Replacing side chains on a minibinder for a DjlA domain protein

Our target is the co-chaperone DjlA N-terminal domain-containing protein from Methylophaga.

Its sequence is: MLDKLKQLLQRELLDDHDTGDAAHLSVKLAAAALMIEVIAADYHFKDEERDMLLSILQKRFSLDKDAAESLLAEAEQAHKSATDYFAFTSEINHRYSQKKKVELIHILWQLANADQEIHQIEQHVIRRISNLLHVEHSDYIAAKLAATGHN

The minibinder starts as: SEALRRALEELAEELADAKRFYEEIRRRSKGGSPRDLRQLDIIRDDMAYLRREMRKVIRRMRQ

Folding the sequences together gives this model.
């Protein structure tokens, strides 16, 4: 199963950025690690949020359940060993268009609102990620309003 | 413009909320667990970001 995940990531990462520790983080791994950062902001990882994250990984990255679980497990290890977000945001900045960065911010807000309650710390985490990704403050706010049903 | 004034008011409200939350965590975390220190750092960076955004809006209002 890990071999299948690595094959899928390799197929989408035909760049010369796959060297070194920071370069070994695929864009999918970096995105998943940032998603974990948001939903584990108080160091509790709810089953509902984990299930939603697995669903997002399957849909966004065209992964079957086993591959999504392998990606999630690898992202959890990367998140646990990281001292800050920089390795993850650097990978996203190198690989994502502005549009895809904004889509990621929308996903982060959807994750934070999974149980219909957004904790304050999650908002601050998402804003820090948005700033590091150079997402406009207006796009950050629009994504928040879209996720919470405020128009 | 009116749009810039609304943006500034929203940023100011967000900064005020961040300050209140920061003080709540700081008061709760006297002695400083690693979890609380990380949360305080995240909020502090966010307040700095909000102040920078407010300065950008103010500069645009003066043009």
């Amino acid at each position: 199963m890990l071999d299948k995940l690595k094959q899928l990531l390799q197929r989408e990462l035909l760049d010369d950025h796959d060297t070194g520790d920071a370069a070994h983080l695929s864009v999918k791994l970096a995105a998943a690690a940032l998603m974990i950062e948001v939903i584990a902001a108080d160091y509790h990882f709810k089953d509902e949020e984990r299930d939603m994250l697995l669903s997002i990984l399957q849909k966004r990255f065209s992964l079957d359940k086993d591959a999504a679980e392998s990606l999630l497990a690898e992202a959890e290890q990367a998140h646990k060993s990281a001292t800050d977000y920089f390795a993850f945001t650097s990978e996203i900045n190198h690989r994502y268009s502005q549009k895809k960065k904004v889509e990621l911010i929308h996903i982060l807000w959807q994750l934070a609102n999974a149980d219909q309650e957004i904790h304050q710390i999650e908002q601050h985490v998402i804003r820090r990620i948005s700033n590091l990704l150079h997402v406009e403050h207006s796009d950050y706010i629009a994504a928040k309003l879209a996720a919470t049903g405020h128009n | 413009s009116e749009a810039l004034r609304r943006a500034l008011e929203e940023l100011a409200e967000e900064l005020a909320d961040a300050k209140r939350f920061y003080e709540e965590i700081r008061r709760r975390s006297k002695g400083g667990s690693p979890r609380d220190l990380r949360q305080l750092d995240i909020i502090r960076d966010d307040m700095a970001y909000l102040r920078r955004e407010m300065r950008k809006v103010i500069r645009r209002m003066r043009q």

Every structure and binding effect here is computed rather than measured, so any of them may be mistaken.

In the first trial, Phe21Asn and Leu50Phe, applied to the starting binder, yield a looser predicted binder. In the starting design, our baseline, Phe21 on helix 1 rests against the target's Gln120, Ile121 and His124, while Leu50 on helix 2 meets target Arg127. The variant has no reliable pose, so its contacts are unknown. A small, polar asparagine probably cannot cover the surface that the ring did.

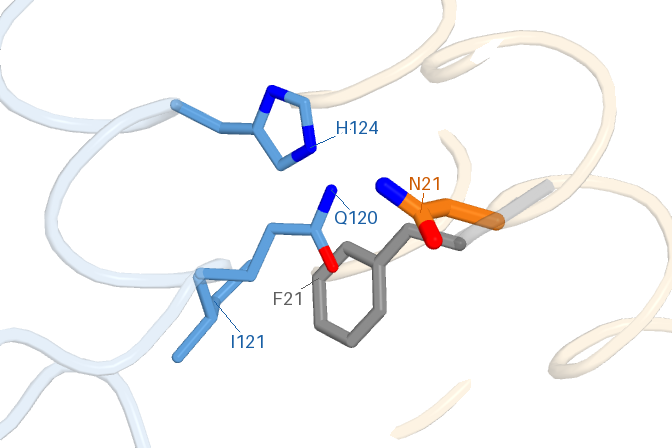
Phe21Asn, with the old side chain gray, the new one orange, and target Gln120, Ile121 and His124 blue. These views use one predicted model apiece and draw its polar contacts as dashes; the description keeps to bonds found in a majority of the models.

Next we examine Asp17Pro with Tyr49Leu. Predicted binding is diminished. Binder Asp17 only grazes target Gln120, but Tyr49, on helix 2, lies against target Arg127 and Asn131. The new pose is uncertain. Proline may disturb helix 1, and leucine may be a poor substitute for the broad tyrosine ring.

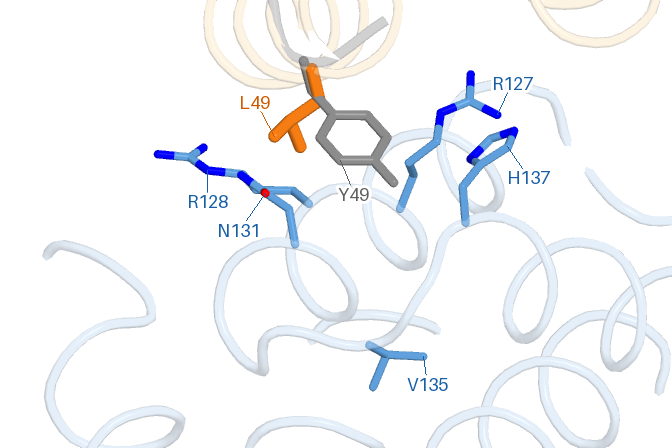
Tyr49Leu, laid onto the baseline pose, near target Arg127, Asn131 and His137.

All told, the variant with Arg35Tyr, Gln39Ile, Ile42Trp and Arg52Ser is expected to bind more weakly. These positions run along helix 2. In the baseline, Arg35 touches target Tyr43, Gln39 touches target Ile121, and Arg52 just brushes target Asn131. Ile42 nestles among the target's Ile121, His124 and Val125, where tryptophan may be too bulky, although we have no trustworthy pose to check.

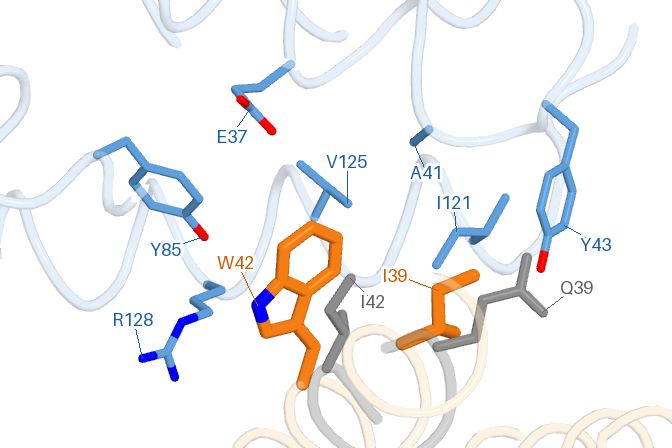
Ile42Trp and Gln39Ile, with target Tyr43, Ile121, Val125 and Arg128.

Introducing Glu14Leu, Arg38Glu, Asp46Leu and Tyr49Phe lowers the binder's predicted affinity sharply. In the baseline, Glu14 on helix 1 and Asp46 on helix 2 form salt bridges with target Arg127, and hydrogen bond to target His137 and His124 respectively. Binder Arg38 pairs with target Glu37. The variant cannot be placed with confidence, but removing those acids, reversing a charge and dropping the Tyr49 hydroxyl plausibly dismantles much of the polar interface.

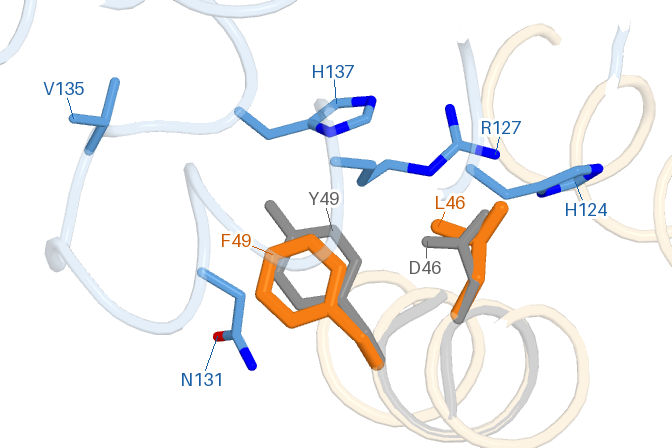
Tyr49Phe and Asp46Leu, laid onto the baseline pose, near target His124, Arg127 and Asn131.

The complex with the Ala18Leu and Tyr49Leu variant is modelled as less tight than the baseline. Ala18, on helix 1, scarcely reaches target His124, and the new contacts are unresolved. This second setback involving Tyr49Leu suggests that the ring matters beside target Arg127 and Asn131, though crowding at binder position 18 could also contribute.

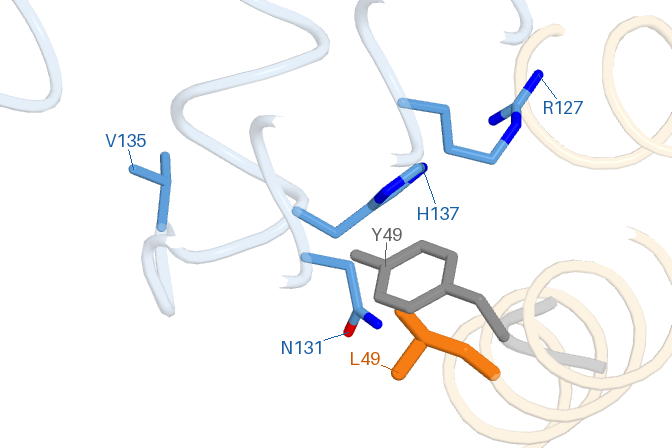
Tyr49Leu, with target Arg127, Asn131, Val135 and His137.

Glu14Lys and Ile43Ala, applied together, yield a looser binder in the prediction, again without a dependable pose. Lysine puts a positive charge where Glu14 paired with target Arg127, so repulsion is a reasonable guess. Alanine also removes most of the helix 2 side chain that leaned on target Ile121 and His124.

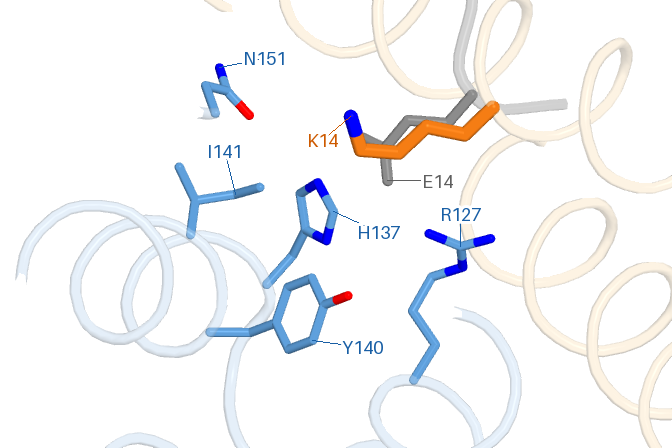
Glu14Lys, with target Arg127, His137 and Tyr140.

Here we examine Ile43Val with Leu50Ile. Computed binding is essentially unaffected. The shorter Val43 keeps its contact with target His124 but lets go of Ile121, and Ile50 meets target Arg127 as leucine did. Binder Glu14 also loses its hydrogen bond to target His137. These modest hydrophobic swaps seem tolerated, but we keep the starting design as the baseline.

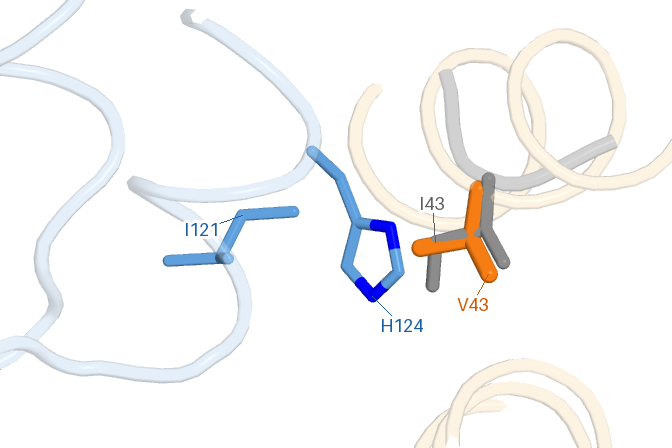
Ile43Val, with target Ile121 and His124.

Taken as a whole, the Ile43Leu and Asp46Arg variant is predicted to bind far more weakly. With no settled pose, we can only infer why. Arginine replaces an acid that paired with target Arg127, setting like charges side by side, while leucine changes the shape offered to target Ile121 and His124.

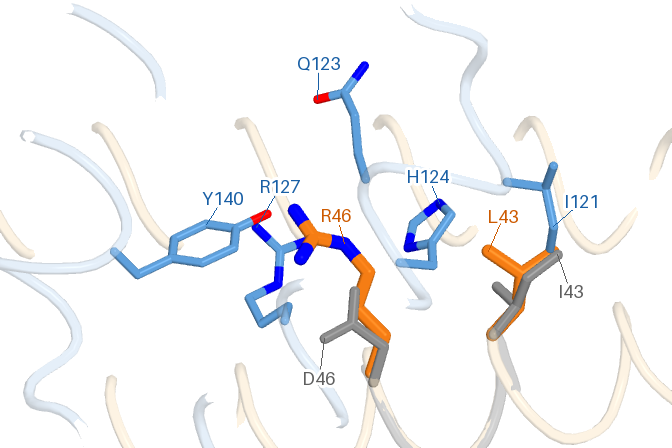
Asp46Arg and Ile43Leu, laid onto the baseline pose, near target Ile121, His124 and Arg127.

Introducing Ala18Tyr, Ile43Leu, Asp46Glu and Tyr49Gln lowers the expected affinity. Binder positions 18, 43 and 46 all border target His124, so a new ring and a longer acid might crowd it, even with the charge preserved. Glutamine also removes the aromatic surface beside target Arg127. The pose is too doubtful to separate these possibilities.

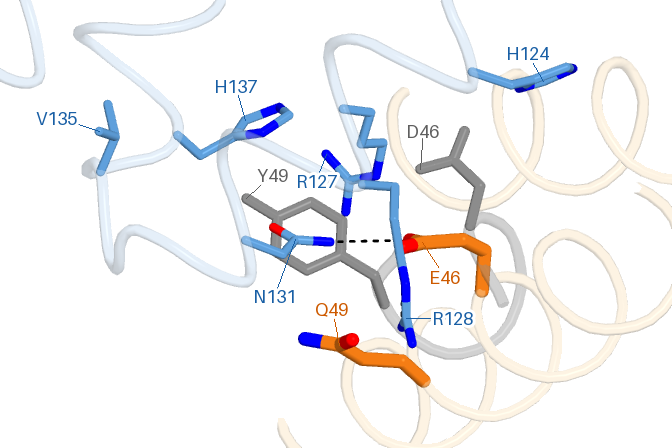
Asp46Glu and Tyr49Gln, with target His124, Arg127 and Asn131.

The complex with the Glu14Asp, Phe21Leu, Tyr49Trp and Leu50Trp variant is computed to hold less tightly than the baseline. Its geometry is unclear. Leucine may cover target Gln120, Ile121 and His124 less fully than Phe21, and neighbouring tryptophans may be too much bulk around target Arg127.

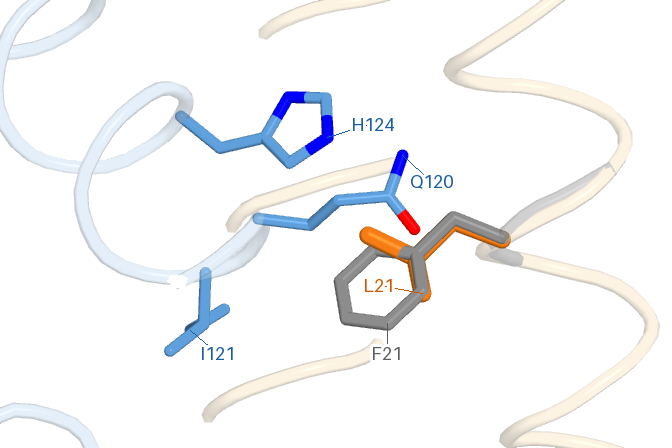
Phe21Leu, laid onto the baseline pose, near target Gln120, Ile121 and His124.

Glu14Asp and Arg35Gln, applied to what is still the starting design, yield a tighter predicted binder. Asp14 keeps the salt bridge to target Arg127 but gives up the hydrogen bond to His137. Gln35 stays against target Tyr43 and adds a backbone hydrogen bond with it. Binder Asp36 gains a similar bond, Gln39 settles against that tyrosine, and Ile42 reaches target Arg128. Better seating of helix 2 may explain the gain, though neither replacement is tested alone. Both enter the baseline.

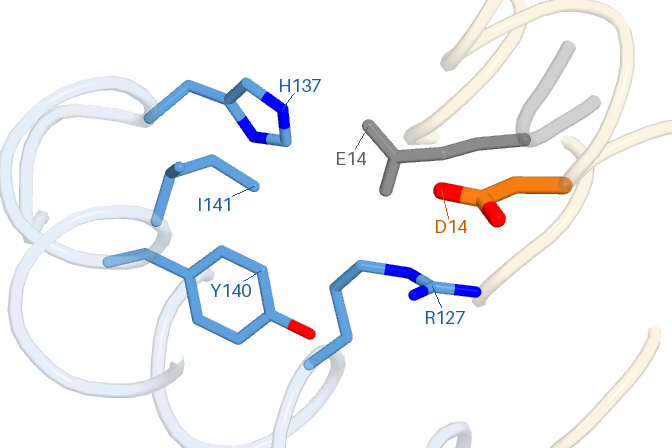
Glu14Asp, with target Arg127 and His137.

Now we examine Glu13Arg with Asp46Ser. Predicted binding is greatly enhanced. Binder position 13, on helix 1, has no lasting target contact before or after. Ser46 stays against target His124 and Arg127, keeps the hydrogen bond to the histidine, and trades the salt bridge with the arginine for a hydrogen bond. Binder Ile42 picks up target Ile121, while the recently gained contacts with target Tyr43 disappear. Perhaps a small, neutral hydroxyl is easier to bury here than a charged acid, though Arg13 may help indirectly. We carry both forward.

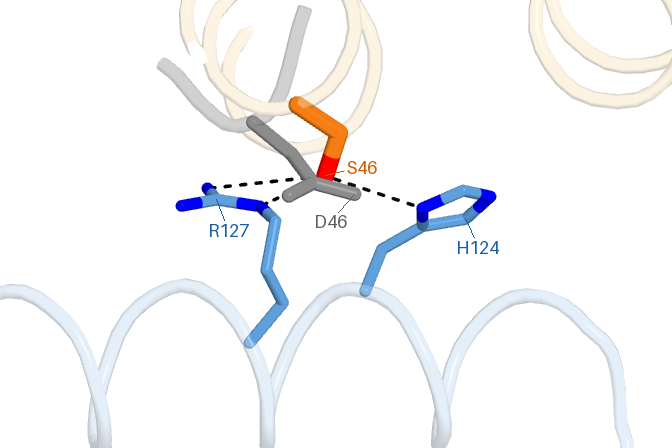
Asp46Ser, with target His124 and Arg127.

All told, the variant with Glu10Gln, Asp14Glu, Asp36Ala and Leu50Phe is modelled to bind more strongly. In the current baseline, none of these positions holds a steady contact. Now, on helix 1, Gln10 touches target Ile141 and the restored Glu14 hydrogen bonds to target His137. On helix 2, Phe50 lies against target Arg127 and His137, Ile43 regains target His124, and Ala36 stays clear. Added reach and ring surface probably help around His137. Leu50Phe also appeared in the first trial, so that loss may owe more to Phe21Asn, although the background differs. All four replacements join the baseline.

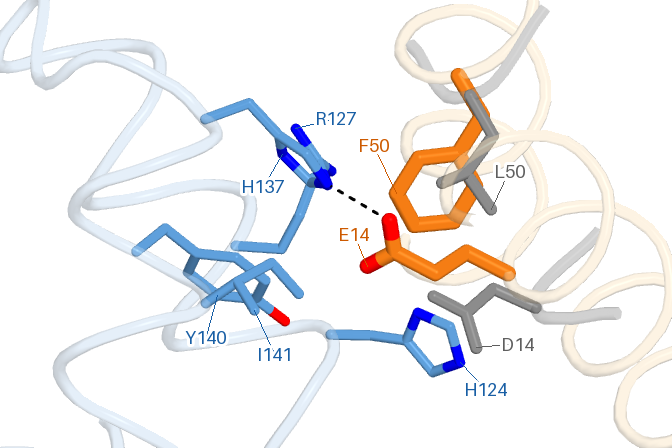
Leu50Phe and Asp14Glu, with target Arg127, His137 and Ile141.

Introducing Glu14Val, Phe21Asn, Asp45Glu and Tyr49Lys lowers the predicted affinity steeply, and no credible pose emerges. Valine cannot supply the side-chain hydrogen bond to target His137, and the Phe21 ring is gone again. In the baseline, Asp45 on helix 2 bridges target Arg127 and Arg128, while Tyr49 lies against target Arg127, Asn131 and His137, hydrogen bonding to the last. A longer acid may fit poorly, and lysine may be repelled by those arginines.

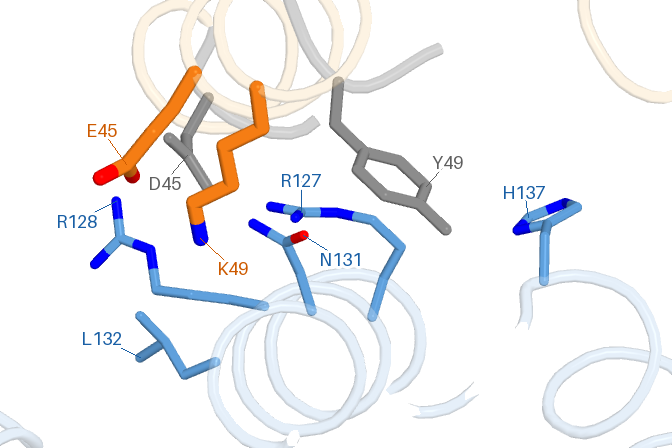
Tyr49Lys and Asp45Glu, laid onto the baseline pose, near target Arg127, Arg128, Asn131 and His137.

The complex with the Glu9Arg, Arg38His, Ser46Asp and Phe50Tyr variant is expected to be much less tight than the baseline. Binder position 9 has no steady contact either way. His38 touches target Tyr43 without the hydrogen bond that Arg38 made, and Tyr50 keeps target Arg127 but loses His137. Asp46 recovers its salt bridge to target Arg127, and Ile43 gains target Ile121, yet these do not rescue the design. That fits a preference for serine at position 46, without isolating it.

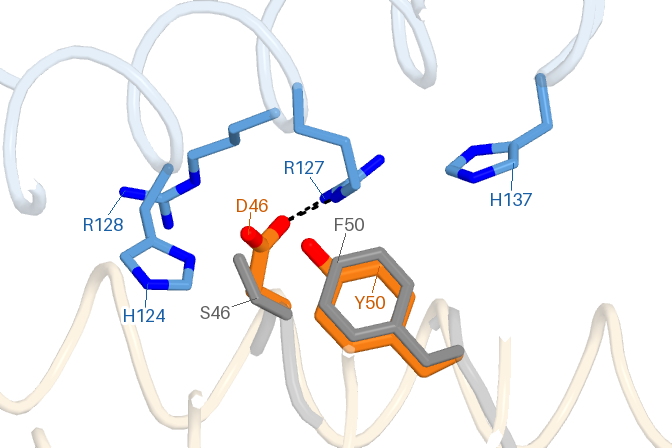
Ser46Asp and Phe50Tyr, with target His124, Arg127 and His137.

Gln35Glu and Gln39Val, applied to the baseline, yield a looser computed binder. Glu35 only skims target Tyr43, where glutamine rested against it, while Val39 keeps the contact with target Ile121. Elsewhere, binder Glu53 gains target His137 and Ile43 loses target His124. A negative charge may be unwelcome on this target loop, which includes Asp42, but valine could share the blame.

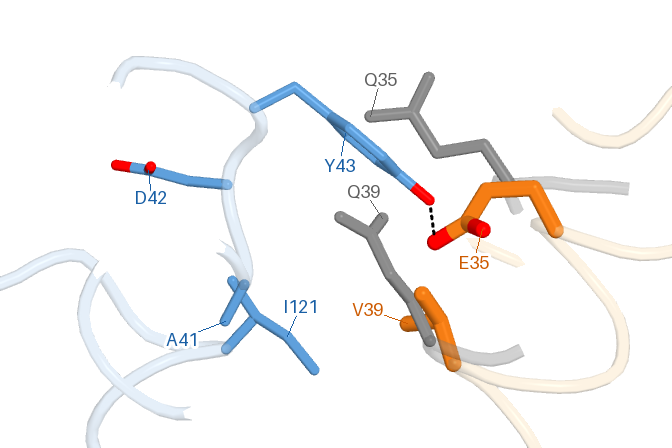
Gln39Val and Gln35Glu, with target Ala41, Asp42, Tyr43 and Ile121.

The best design is therefore the one from the thirteenth trial, predicted to bind far better than the start, with a confidently modelled interface. It carries Glu10Gln, Glu13Arg, Arg35Gln, Asp36Ala, Asp46Ser and Leu50Phe, and position 14 is back to glutamate.

Its sequence is: SEALRRALEQLARELADAKRFYEEIRRRSKGGSPQALRQLDIIRDSMAYFRREMRKVIRRMRQ

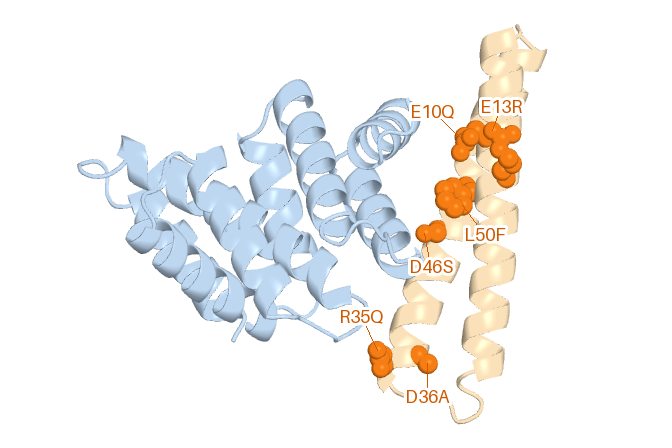
The whole final complex, with the target pale blue, the binder pale orange, and side chains that differ from the start as orange spheres.

So what does this target want? Because replacements always come in groups, each preference is an inference. On binder helix 2, the predictions favor a small hydrogen-bonding serine at 46, against target His124 and Arg127, with tyrosine at 49 and phenylalanine at 50 covering target Arg127 and His137. They keep aspartates at 41 and 45 facing the target's arginines, although 41 is never varied, and medium-sized branched hydrophobes at 42 and 43 beside target His124. Neutral Gln35 and hydrogen-bonding Arg38 suit target Tyr43. On helix 1, they favor phenylalanine at 21 over target Gln120, Ile121 and His124, and an acid at 14, with Gln10 and Leu11 touching target Ile141 and His137 respectively.

The predictions disfavor variants that put positive charge at binder positions 14, 46 or 49, remove the rings at 21 or 49, place tryptophan at 42 or proline within helix 1, or add an acid at 35. They also caution us against judging by salt bridges alone, since the favored design uses a neutral serine where an acid could pair with target Arg127.